# Designing an antibody Fv against a DUF3024 domain-containing protein

How can an antibody cover greasy side chains without stranding the charges beside them? This site on a DUF3024 domain-containing protein from Alphaproteobacteria poses that problem, mixing aromatic and aliphatic residues with aspartates, glutamates and a glycine-rich loop. All structures and binding effects described here are computed, not measured.

Target: MYDLRMLYDETVARIEAFDDANGGGVGSYKNKGSCHLYLLETEAPIARLKPTGNGDEVRLGYWSHRRKWEDIDDMGGVVMPLDDALEFIANEAIFWTWT

Starting Fv: VH: QVQLVQSGAEVKKPGSSVKVSCKASGGTFSVHLLSWVRQAPGQGLEWMGWIIPINGITNYAQKFQGRVIITADESSNTAYMELNSLKSEDTAVYYCAKKEPSFSSSGSGSGYRFKIIWGQGTMVTVSS VL: DIVLTQTPLSLPVSLGDQASISCRSSQSLLGALGNTLLHWYLQKPGQSPKLLIYKVSDRASGVPDRFSGSGSGTDFTLKISRVEAEDLGVYFCSQDQPTTPTTFGAGTKLELK

This is the structural model for those sequences.
């Protein structure tokens, strides 16, 4: 059974709206419950946003020099509402090192 | 409160090297850029490069490529800038600087904010 | 590299004047996800630079509201509505877009007439 509601994701839609409002160029997709951001031009990884289940909070990950996703904070991950996360990603160089 | 404390002033001869340290206390160290910026006497600010301590990735200004090495030691929260093949025009105050994020819970939209913390500066004098 | 051009390089004022300093970039500072990492600093003799305005218009903690920043794309402005003696010094703009080398403007000296 194929559930077409699974094609629409509210978090992905908010990310796409945020990107479109800010010049575009960032793609997103969902994989195993996490949203992944990438640069459309190069396909370079930017960030992983893992929903916590508490409202719109997400846990942030970056693509590491070890070629895997890793959580951002020494204390087990940076968790914040989605709008804060997008602003943090936009302003922190760790997310842009592969682009 | 976040502070960056740098190593003391140095006097060097042309052709030698200098290594300046920058120790962070308070706040976060590993994931945010730490930058090195210099200022020759009476001149403007000149960016030398940055490091992301957690992964060791660096970016150097083209002018310094091949002469500058920026490193970080997470266990001591200390970054280093080494400048090789010193010339008299390398006489300057050398600063480290880092971003320190904070979040406000006020109102609508993002509460993301940050400060940029500067070290006290390290005078390096290159003279023959 | 992104070149930042400040004007004027010297700005003589009387206390209480409004002051306006321009910073123009050689290319757009609109980054992915809308980040514009254009900042303003004040540096006094013998001191490290002090952040005044970040992300074009956000005042740093403790900075009086007589300081304001504005602009977009390539054109940015710092304004001081009423200059006080403590405001004298050299003002720098900077950009630290994450995918390019950081650069600084040459500075604007705010000084008494």
């Amino acid at each position: 059974m194929y559930d077409l509601r699974m094609l629409y994701d509210e978090t992905v839609a908010r990310i796409e709206a945020f990107d479109d409002a800010n010049g575009g160029g960032v793609g997103s997709y969902k994989n195993k419950g996490s949203c992944h951001l990438y640069l459309l031009e190069t396909e370079a990884p930017i960030a992983r946003l893992k929903p916590t289940g508490n409202g719109d909070e997400v846990r942030l990950g970056y693509w590491s020099h070890r070629r895997k996703w890793e959580d951002i904070d020494d204390m087990g991950g940076v968790v914040m509402p989605l709008d804060d996360a997008l602003e943090f990603i936009a302003n922190e160089a760790i997310f842009w090192t592969w682009t | 409160q976040v502070q960056l404390v740098q190593s003391g002033a140095e006097v060097k001869k042309p052709g030698s090297s200098v290594k300046v340290s920058c120790k962070a206390s308070g706040g976060t160290f590993s994931v945010h850029l730490l930058s090195w910026v210099r200022q020759a006497p009476g001149q403007g600010l000149e960016w030398m490069g940055w490091i992301i301590p957690i992964n060791g990735i660096t970016n150097y200004a083209q002018k310094f490529q091949g002469r500058v090495i920026i490193t970080a030691d997470e266990s001591s929260n200390t970054a280093y800038m080494e400048l090789n093949s010193l010339k008299s025009e390398d006489t300057a105050v050398y600063y480290c600087a880092k971003k320190e994020p904070s979040f406000s819970s006020s109102g609508s939209g993002s509460g993301y904010r940050f400060k940029i913390i500067w070290g006290q500066g390290t005078m390096v004098t290159v003279s023959s | 590299d992104i070149v930042l051009t400040q004007t004027p390089l010297s700005l003589p004022v009387s206390l209480g004047d409004q002051a306006s300093i321009s910073c123009r970039s050689s290319q757009s500072l609109l980054g992915a996800l809308g980040n514009t990492l254009l900042h303003w600093y004040l540096q006094k003799p013998g001191q490290s630079p002090k952040l005044l305005i970040y992300k074009v218009s956000d005042r740093a903690s403790g900075v009086p509201d007589r300081f304001s920043g504005s602009g977009s794309g390539t054109d940015f402005t710092l304004k001081i509505s009423r200059v006080e003696a403590e405001d004298l010094g050299v003002y720098f703009c900077s950009q630290d877009q994450p995918t390019t080398p950081t650069t600084f403007g040459a500075g604007t000296k705010l000084e008494l007439k």

Numbering is sequential along each chain. Antibody residues are marked heavy-chain or light-chain; all others belong to the target. Each mutant is compared with the baseline, the best design so far.

## Light-chain L33F

What does an aromatic ring do at this CDR-L1 position? The modelled interface improves. Leucine lies against target F18, D19, V26, I89, A90 and W96. Phenylalanine gives up W96 but reaches target L37 and L86, suggesting that it fills this largely hydrophobic pocket more fully. This mutant becomes the baseline.

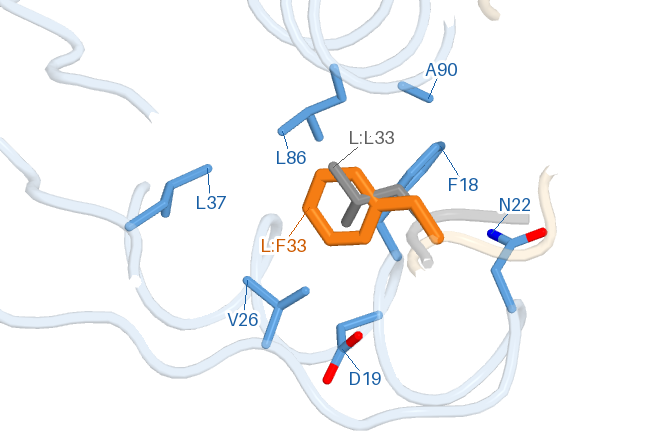
Light-chain L33F near target F18, V26, L37 and L86, with the old side chain gray, the new one orange and target residues blue. These views use one predicted model apiece and draw its polar contacts as dashes; the text counts only contacts that most of the models share.

## Light-chain F33Y

And if that ring carries a hydroxyl? The mutant is predicted to bind worse. Tyrosine gains target W96 and a backbone hydrogen bond with N22, but loses target L37, L86 and I89. The hydroxyl probably suits those aliphatic surroundings poorly. Phenylalanine stays.

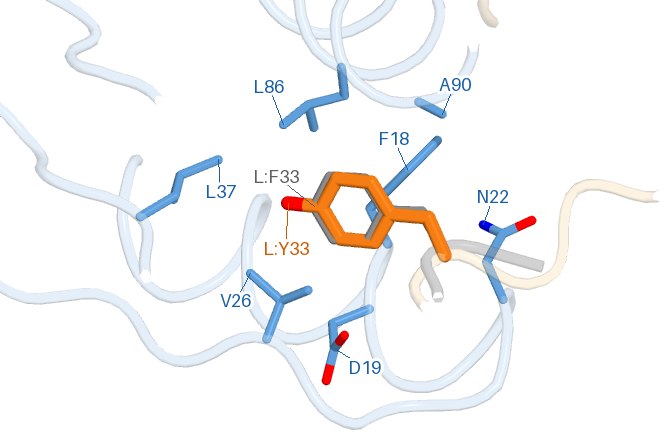
Light-chain F33Y with target F18, N22, L37 and L86.

## Heavy-chain N55D + light-chain G34F

How does a carboxylate in CDR-H2 combine with another ring in CDR-L1? Predicted binding is about the same. Where asparagine simply rests on target H65, aspartate hydrogen-bonds to its side chain and backbone and touches S64. Phenylalanine covers target A90 and W96, while glycine's backbone bond with N22 passes to light-chain F33. Despite these additions, the baseline stands.

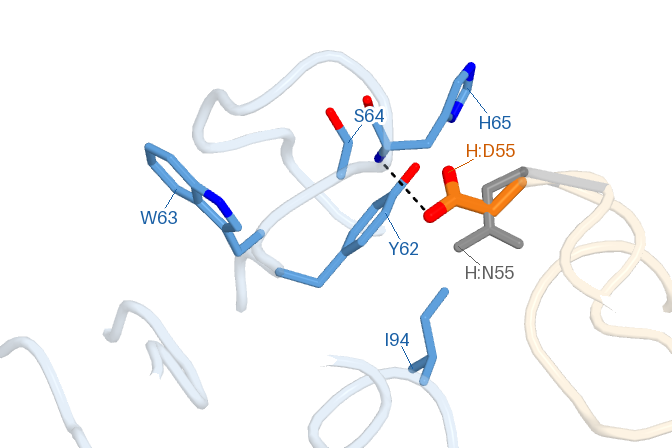
Heavy-chain N55D with target Y62, S64 and H65.

## Heavy-chain I54L + light-chain N35G

What follows from moving one side chain's branch and deleting another side chain? The modelled interaction hardly changes. In CDR-H2, leucine meets target Y62 just as isoleucine does. In CDR-L1, glycine exchanges asparagine's glancing contact with target A90 and N91 for an equally faint one with N22. Neither substitution is kept.

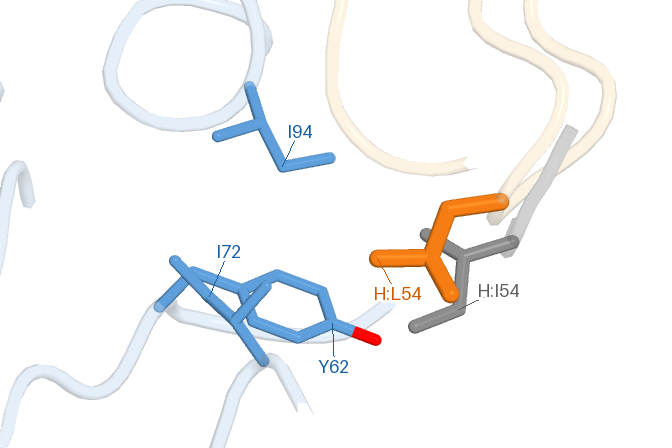
Heavy-chain I54L with target Y62, I72 and I94.

## Heavy-chain H32S + heavy-chain G111S

How do serines fare beside target carboxylates? The modelled interface is comparable to the baseline, which remains. In CDR-H1, serine preserves histidine's hydrogen bond to target E92 but loses its packing on F88. In CDR-H3, serine adds a side-chain bond to target D84 alongside glycine's backbone bond. Gains and losses may cancel.

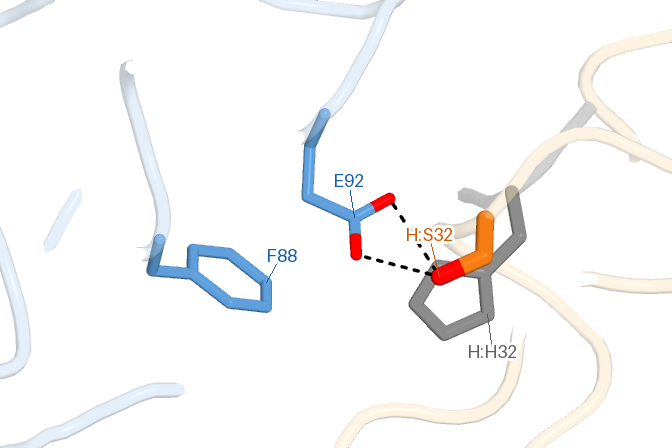
Heavy-chain H32S with target F88 and E92.

## Heavy-chain I52L + P101R + Y112H + light-chain L37Y

What happens when several loops change at once? This mutant is expected to be a far weaker binder and is dropped. In the baseline, heavy-chain I52 contacts target A93 and I94, heavy-chain P101 contacts F88, and heavy-chain Y112 covers E87, F88 and N91; light-chain L37 only grazes N91. The mutant cannot be placed reliably on the target, so its contacts are unknown. Disturbed packing along this helical stretch is plausible, but no single substitution can be blamed.

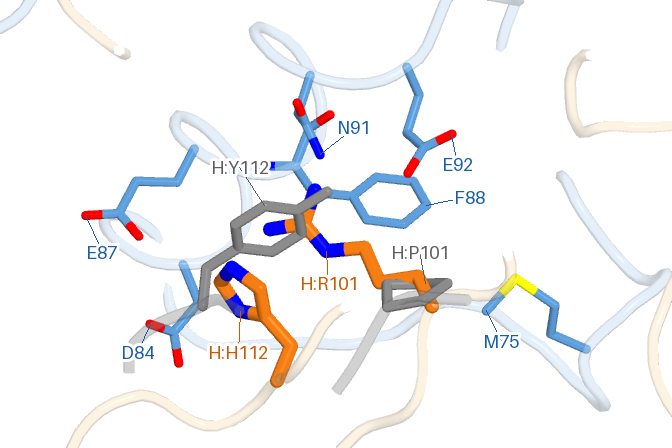
Heavy-chain P101R + Y112H with target E87, F88, N91 and E92.

## Heavy-chain L33A + heavy-chain I54L

What if the CDR-H2 leucine comes with a smaller CDR-H1 residue? The modelled interaction gets stronger. Alanine nearly relinquishes the old leucine's contact with target A93, while heavy-chain L54 extends from target Y62 to I72 and I94. Since I54L brought no such reach earlier, the trimming may let the loops settle differently, though alanine is never tested alone. Both substitutions enter the baseline.

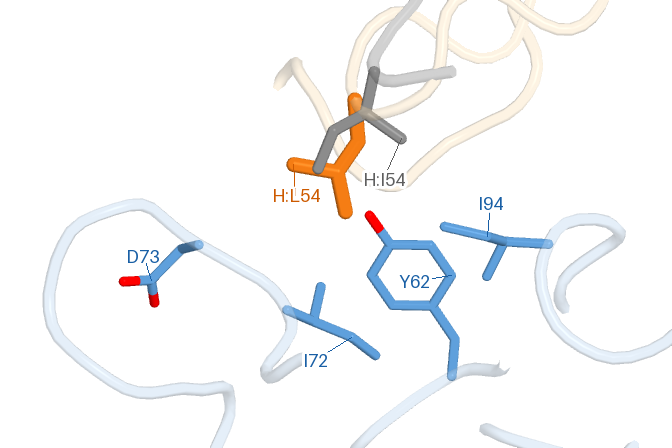
Heavy-chain I54L with target Y62, I72 and I94.

## Light-chain G34F

What does this ring contribute alone? Predicted binding is essentially unchanged. Phenylalanine again lies on target A90 and W96, and the backbone bond with N22 again shifts from glycine to light-chain F33. The contacts do not explain why extra packing yields nothing. Glycine remains.

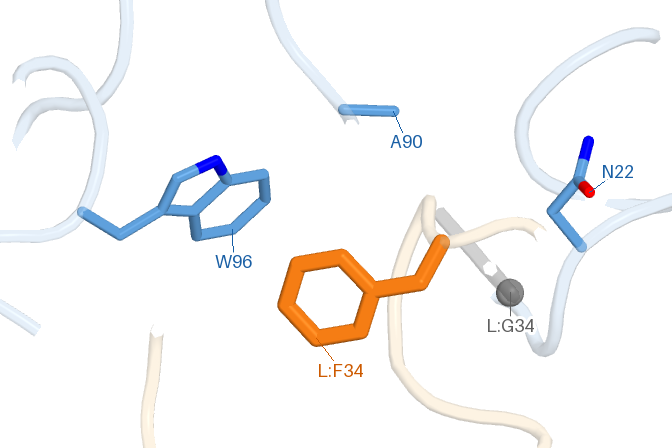
Light-chain G34F with target N22, A90 and W96.

## Heavy-chain H32S + N55L + G109S + light-chain P98F

How do added hydrophobic groups and serines combine? The modelled interface holds level. In CDR-L3, phenylalanine keeps proline's contacts with target A93 and W96 and adds N91 and E92. Heavy-chain L55 keeps target Y62 and adds I94, but heavy-chain L54 loses both, suggesting that the leucines compete. Heavy-chain S32 retains only the E92 hydrogen bond, and heavy-chain S109, like glycine, merely brushes D83. Nothing is carried forward.

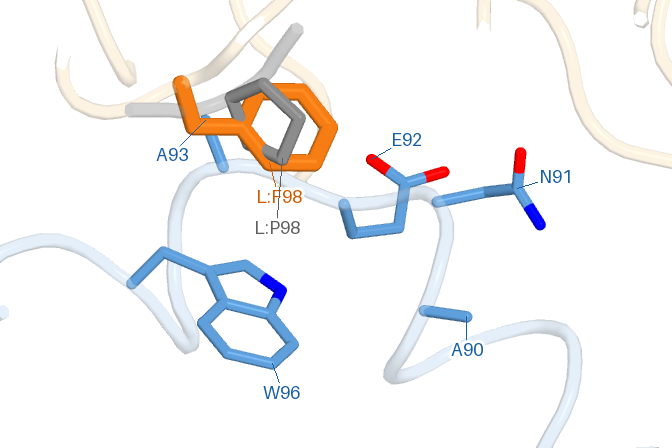
Light-chain P98F with target N91, E92, A93 and W96.

## Heavy-chain V31G + heavy-chain G109D

What comes of removing a CDR-H1 side chain and charging CDR-H3? The modelled interface deteriorates sharply. Glycine forms a backbone hydrogen bond to target D74 but abandons valine's packing on I72 and F88. The aspartate, replacing a glycine beside target D83, finds no stable partner. Lost hydrophobic cover, charge repulsion or both could be responsible. The baseline is retained.

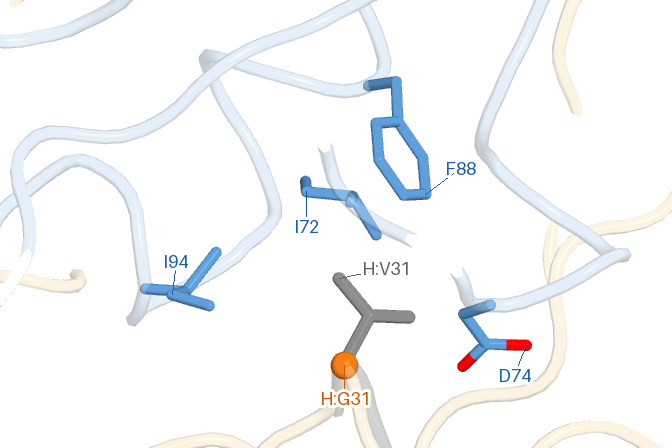
Heavy-chain V31G with target I72, D74 and F88.

## Heavy-chain N55D + light-chain A32V + G34F + N35G

How do three familiar substitutions behave alongside a CDR-L1 valine? The mutant is predicted to bind better. Valine extends alanine's contact with target W96 to G25 and L39, and light-chain F34 covers A90 and W96. Light-chain G35, replacing a loosely engaged asparagine, bonds to the backbone of target N22, while light-chain F33 does so with N22 and G24. Heavy-chain D55 keeps target Y62 and adds S64 and hydrogen bonds to H65. The reshaped CDR-L1 may fit the glycine-rich loop more closely, but no substitution earns sole credit. All four join the baseline.

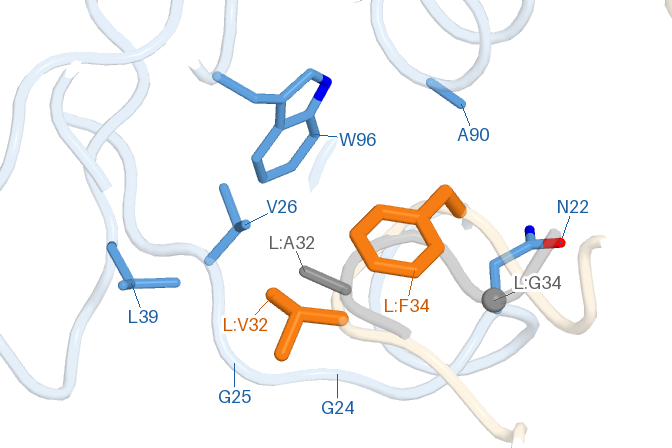
Light-chain A32V + G34F with target G25, L39, A90 and W96.

## Heavy-chain G111S

What does this CDR-H3 serine do alone? The modelled interaction stays similar. Glycine here only skims target D84; serine makes a backbone hydrogen bond to it, but heavy-chain S110 loses its packing there. This looks like an even trade, and glycine stays.

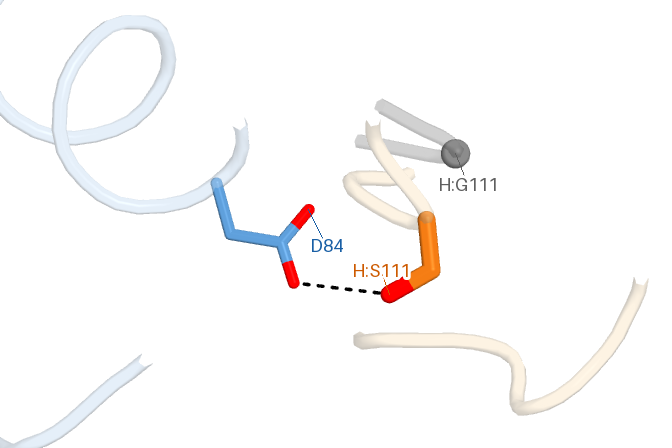
Heavy-chain G111S with target D84.

## Heavy-chain H32S + heavy-chain D55L

How does hydrophobic packing compare with the bonds to target H65? Predicted binding barely moves. Leucine keeps target Y62 and exchanges S64 and H65 for I94, while heavy-chain L54 loses Y62 and I72. Serine again preserves histidine's bond to target E92. Heavy-chain position 55 apparently tolerates either chemistry, and the baseline is unchanged.

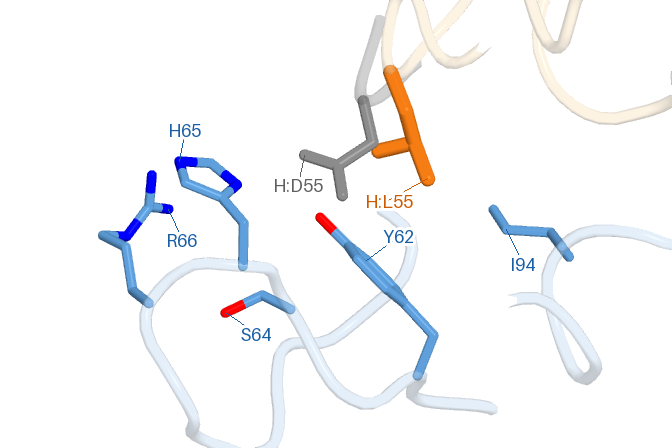
Heavy-chain D55L with target Y62, S64, H65 and I94.

## Heavy-chain F114L + light-chain V32A

What is the effect of shrinking two hydrophobic residues? The mutant is expected to bind about as well. In CDR-H3, leucine loses phenylalanine's contact with target N91. Alanine only brushes the region around target L39 and W96 where valine packs, although light-chain F33 regains L86. Valine alone thus seems unlikely to explain the earlier gain. Neither substitution is adopted.

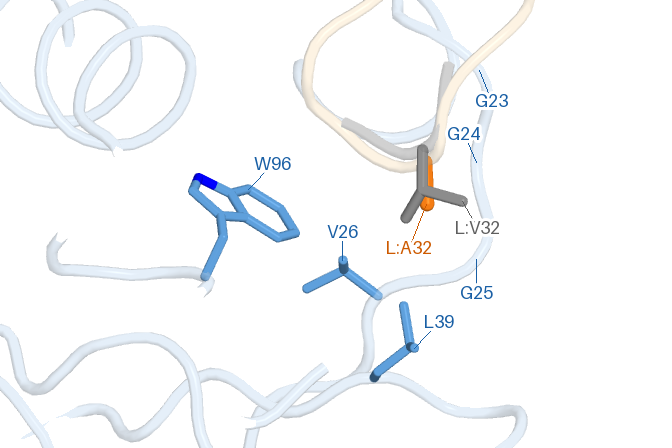
Light-chain V32A with target G25, L39 and W96.

## Light-chain F33Y + light-chain P98D

What if both positions become more polar? The modelled interaction gets weaker. Tyrosine hydrogen-bonds to target E41 but leaves F18, I89 and their pocket, whose F18, D19 and V26 now meet light-chain F34. Aspartate bonds to target W96 but loses proline's contact with A93. Tyrosine's earlier showing makes it a likely cause, though aspartate may contribute. The baseline stays.

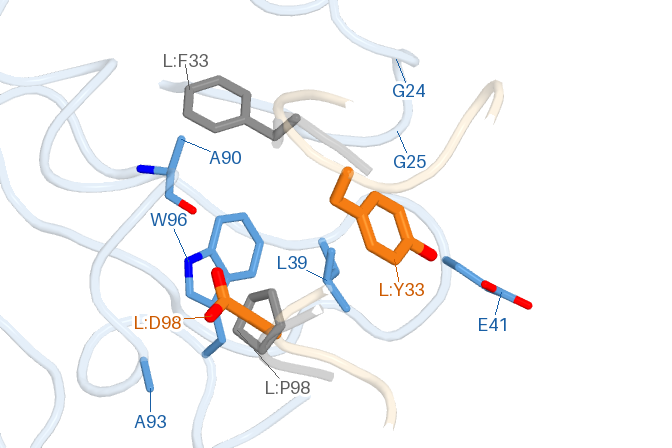
Light-chain F33Y + P98D with target L39, E41, A93 and W96.

## The resulting design

The best design carries heavy-chain L33A + I54L + N55D and light-chain A32V + L33F + G34F + N35G. It has a confidently modelled interface and is predicted to bind far better than the starting Fv.

Final Fv: VH: QVQLVQSGAEVKKPGSSVKVSCKASGGTFSVHALSWVRQAPGQGLEWMGWIIPLDGITNYAQKFQGRVIITADESSNTAYMELNSLKSEDTAVYYCAKKEPSFSSSGSGSGYRFKIIWGQGTMVTVSS VL: DIVLTQTPLSLPVSLGDQASISCRSSQSLLGVFFGTLLHWYLQKPGQSPKLLIYKVSDRASGVPDRFSGSGSGTDFTLKISRVEAEDLGVYFCSQDQPTTPTTFGAGTKLELK

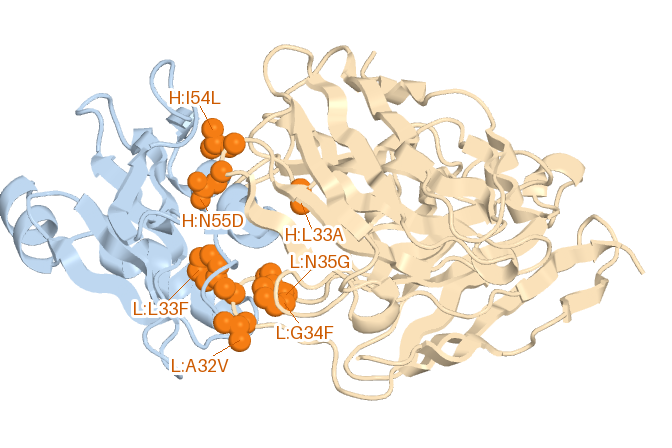
The final complex, with the target pale blue, the binder pale orange and side chains that differ from the start as orange spheres.

## What this target wants

The predictions most clearly favor phenylalanine at light-chain 33, over leucine or tyrosine, in the pocket formed by target F18, V26, L37 and I89. Around it, they favor the combination of light-chain V32, F34 and G35, which packs against target W96 and hydrogen-bonds to the glycine-rich loop's backbone.

On the heavy chain, they favor a small residue at 33 together with L54 against target Y62 and I72. They also support keeping heavy-chain V31, I52 and Y112 on target I72, I94 and F88, though these are altered only in combination. Heavy-chain 32 can bond to target E92 with histidine or serine, and heavy-chain 55 accepts polar or aliphatic residues. Heavy-chain K99 and light-chain K55, never varied, pair with the backbone of target N91 and with E87.

The predictions argue against a hydroxyl in the hydrophobic pocket and, less certainly, against stripping heavy-chain V31 or adding an acid near target D83. Extra hydrogen bonds or packing do not by themselves guarantee a predicted gain.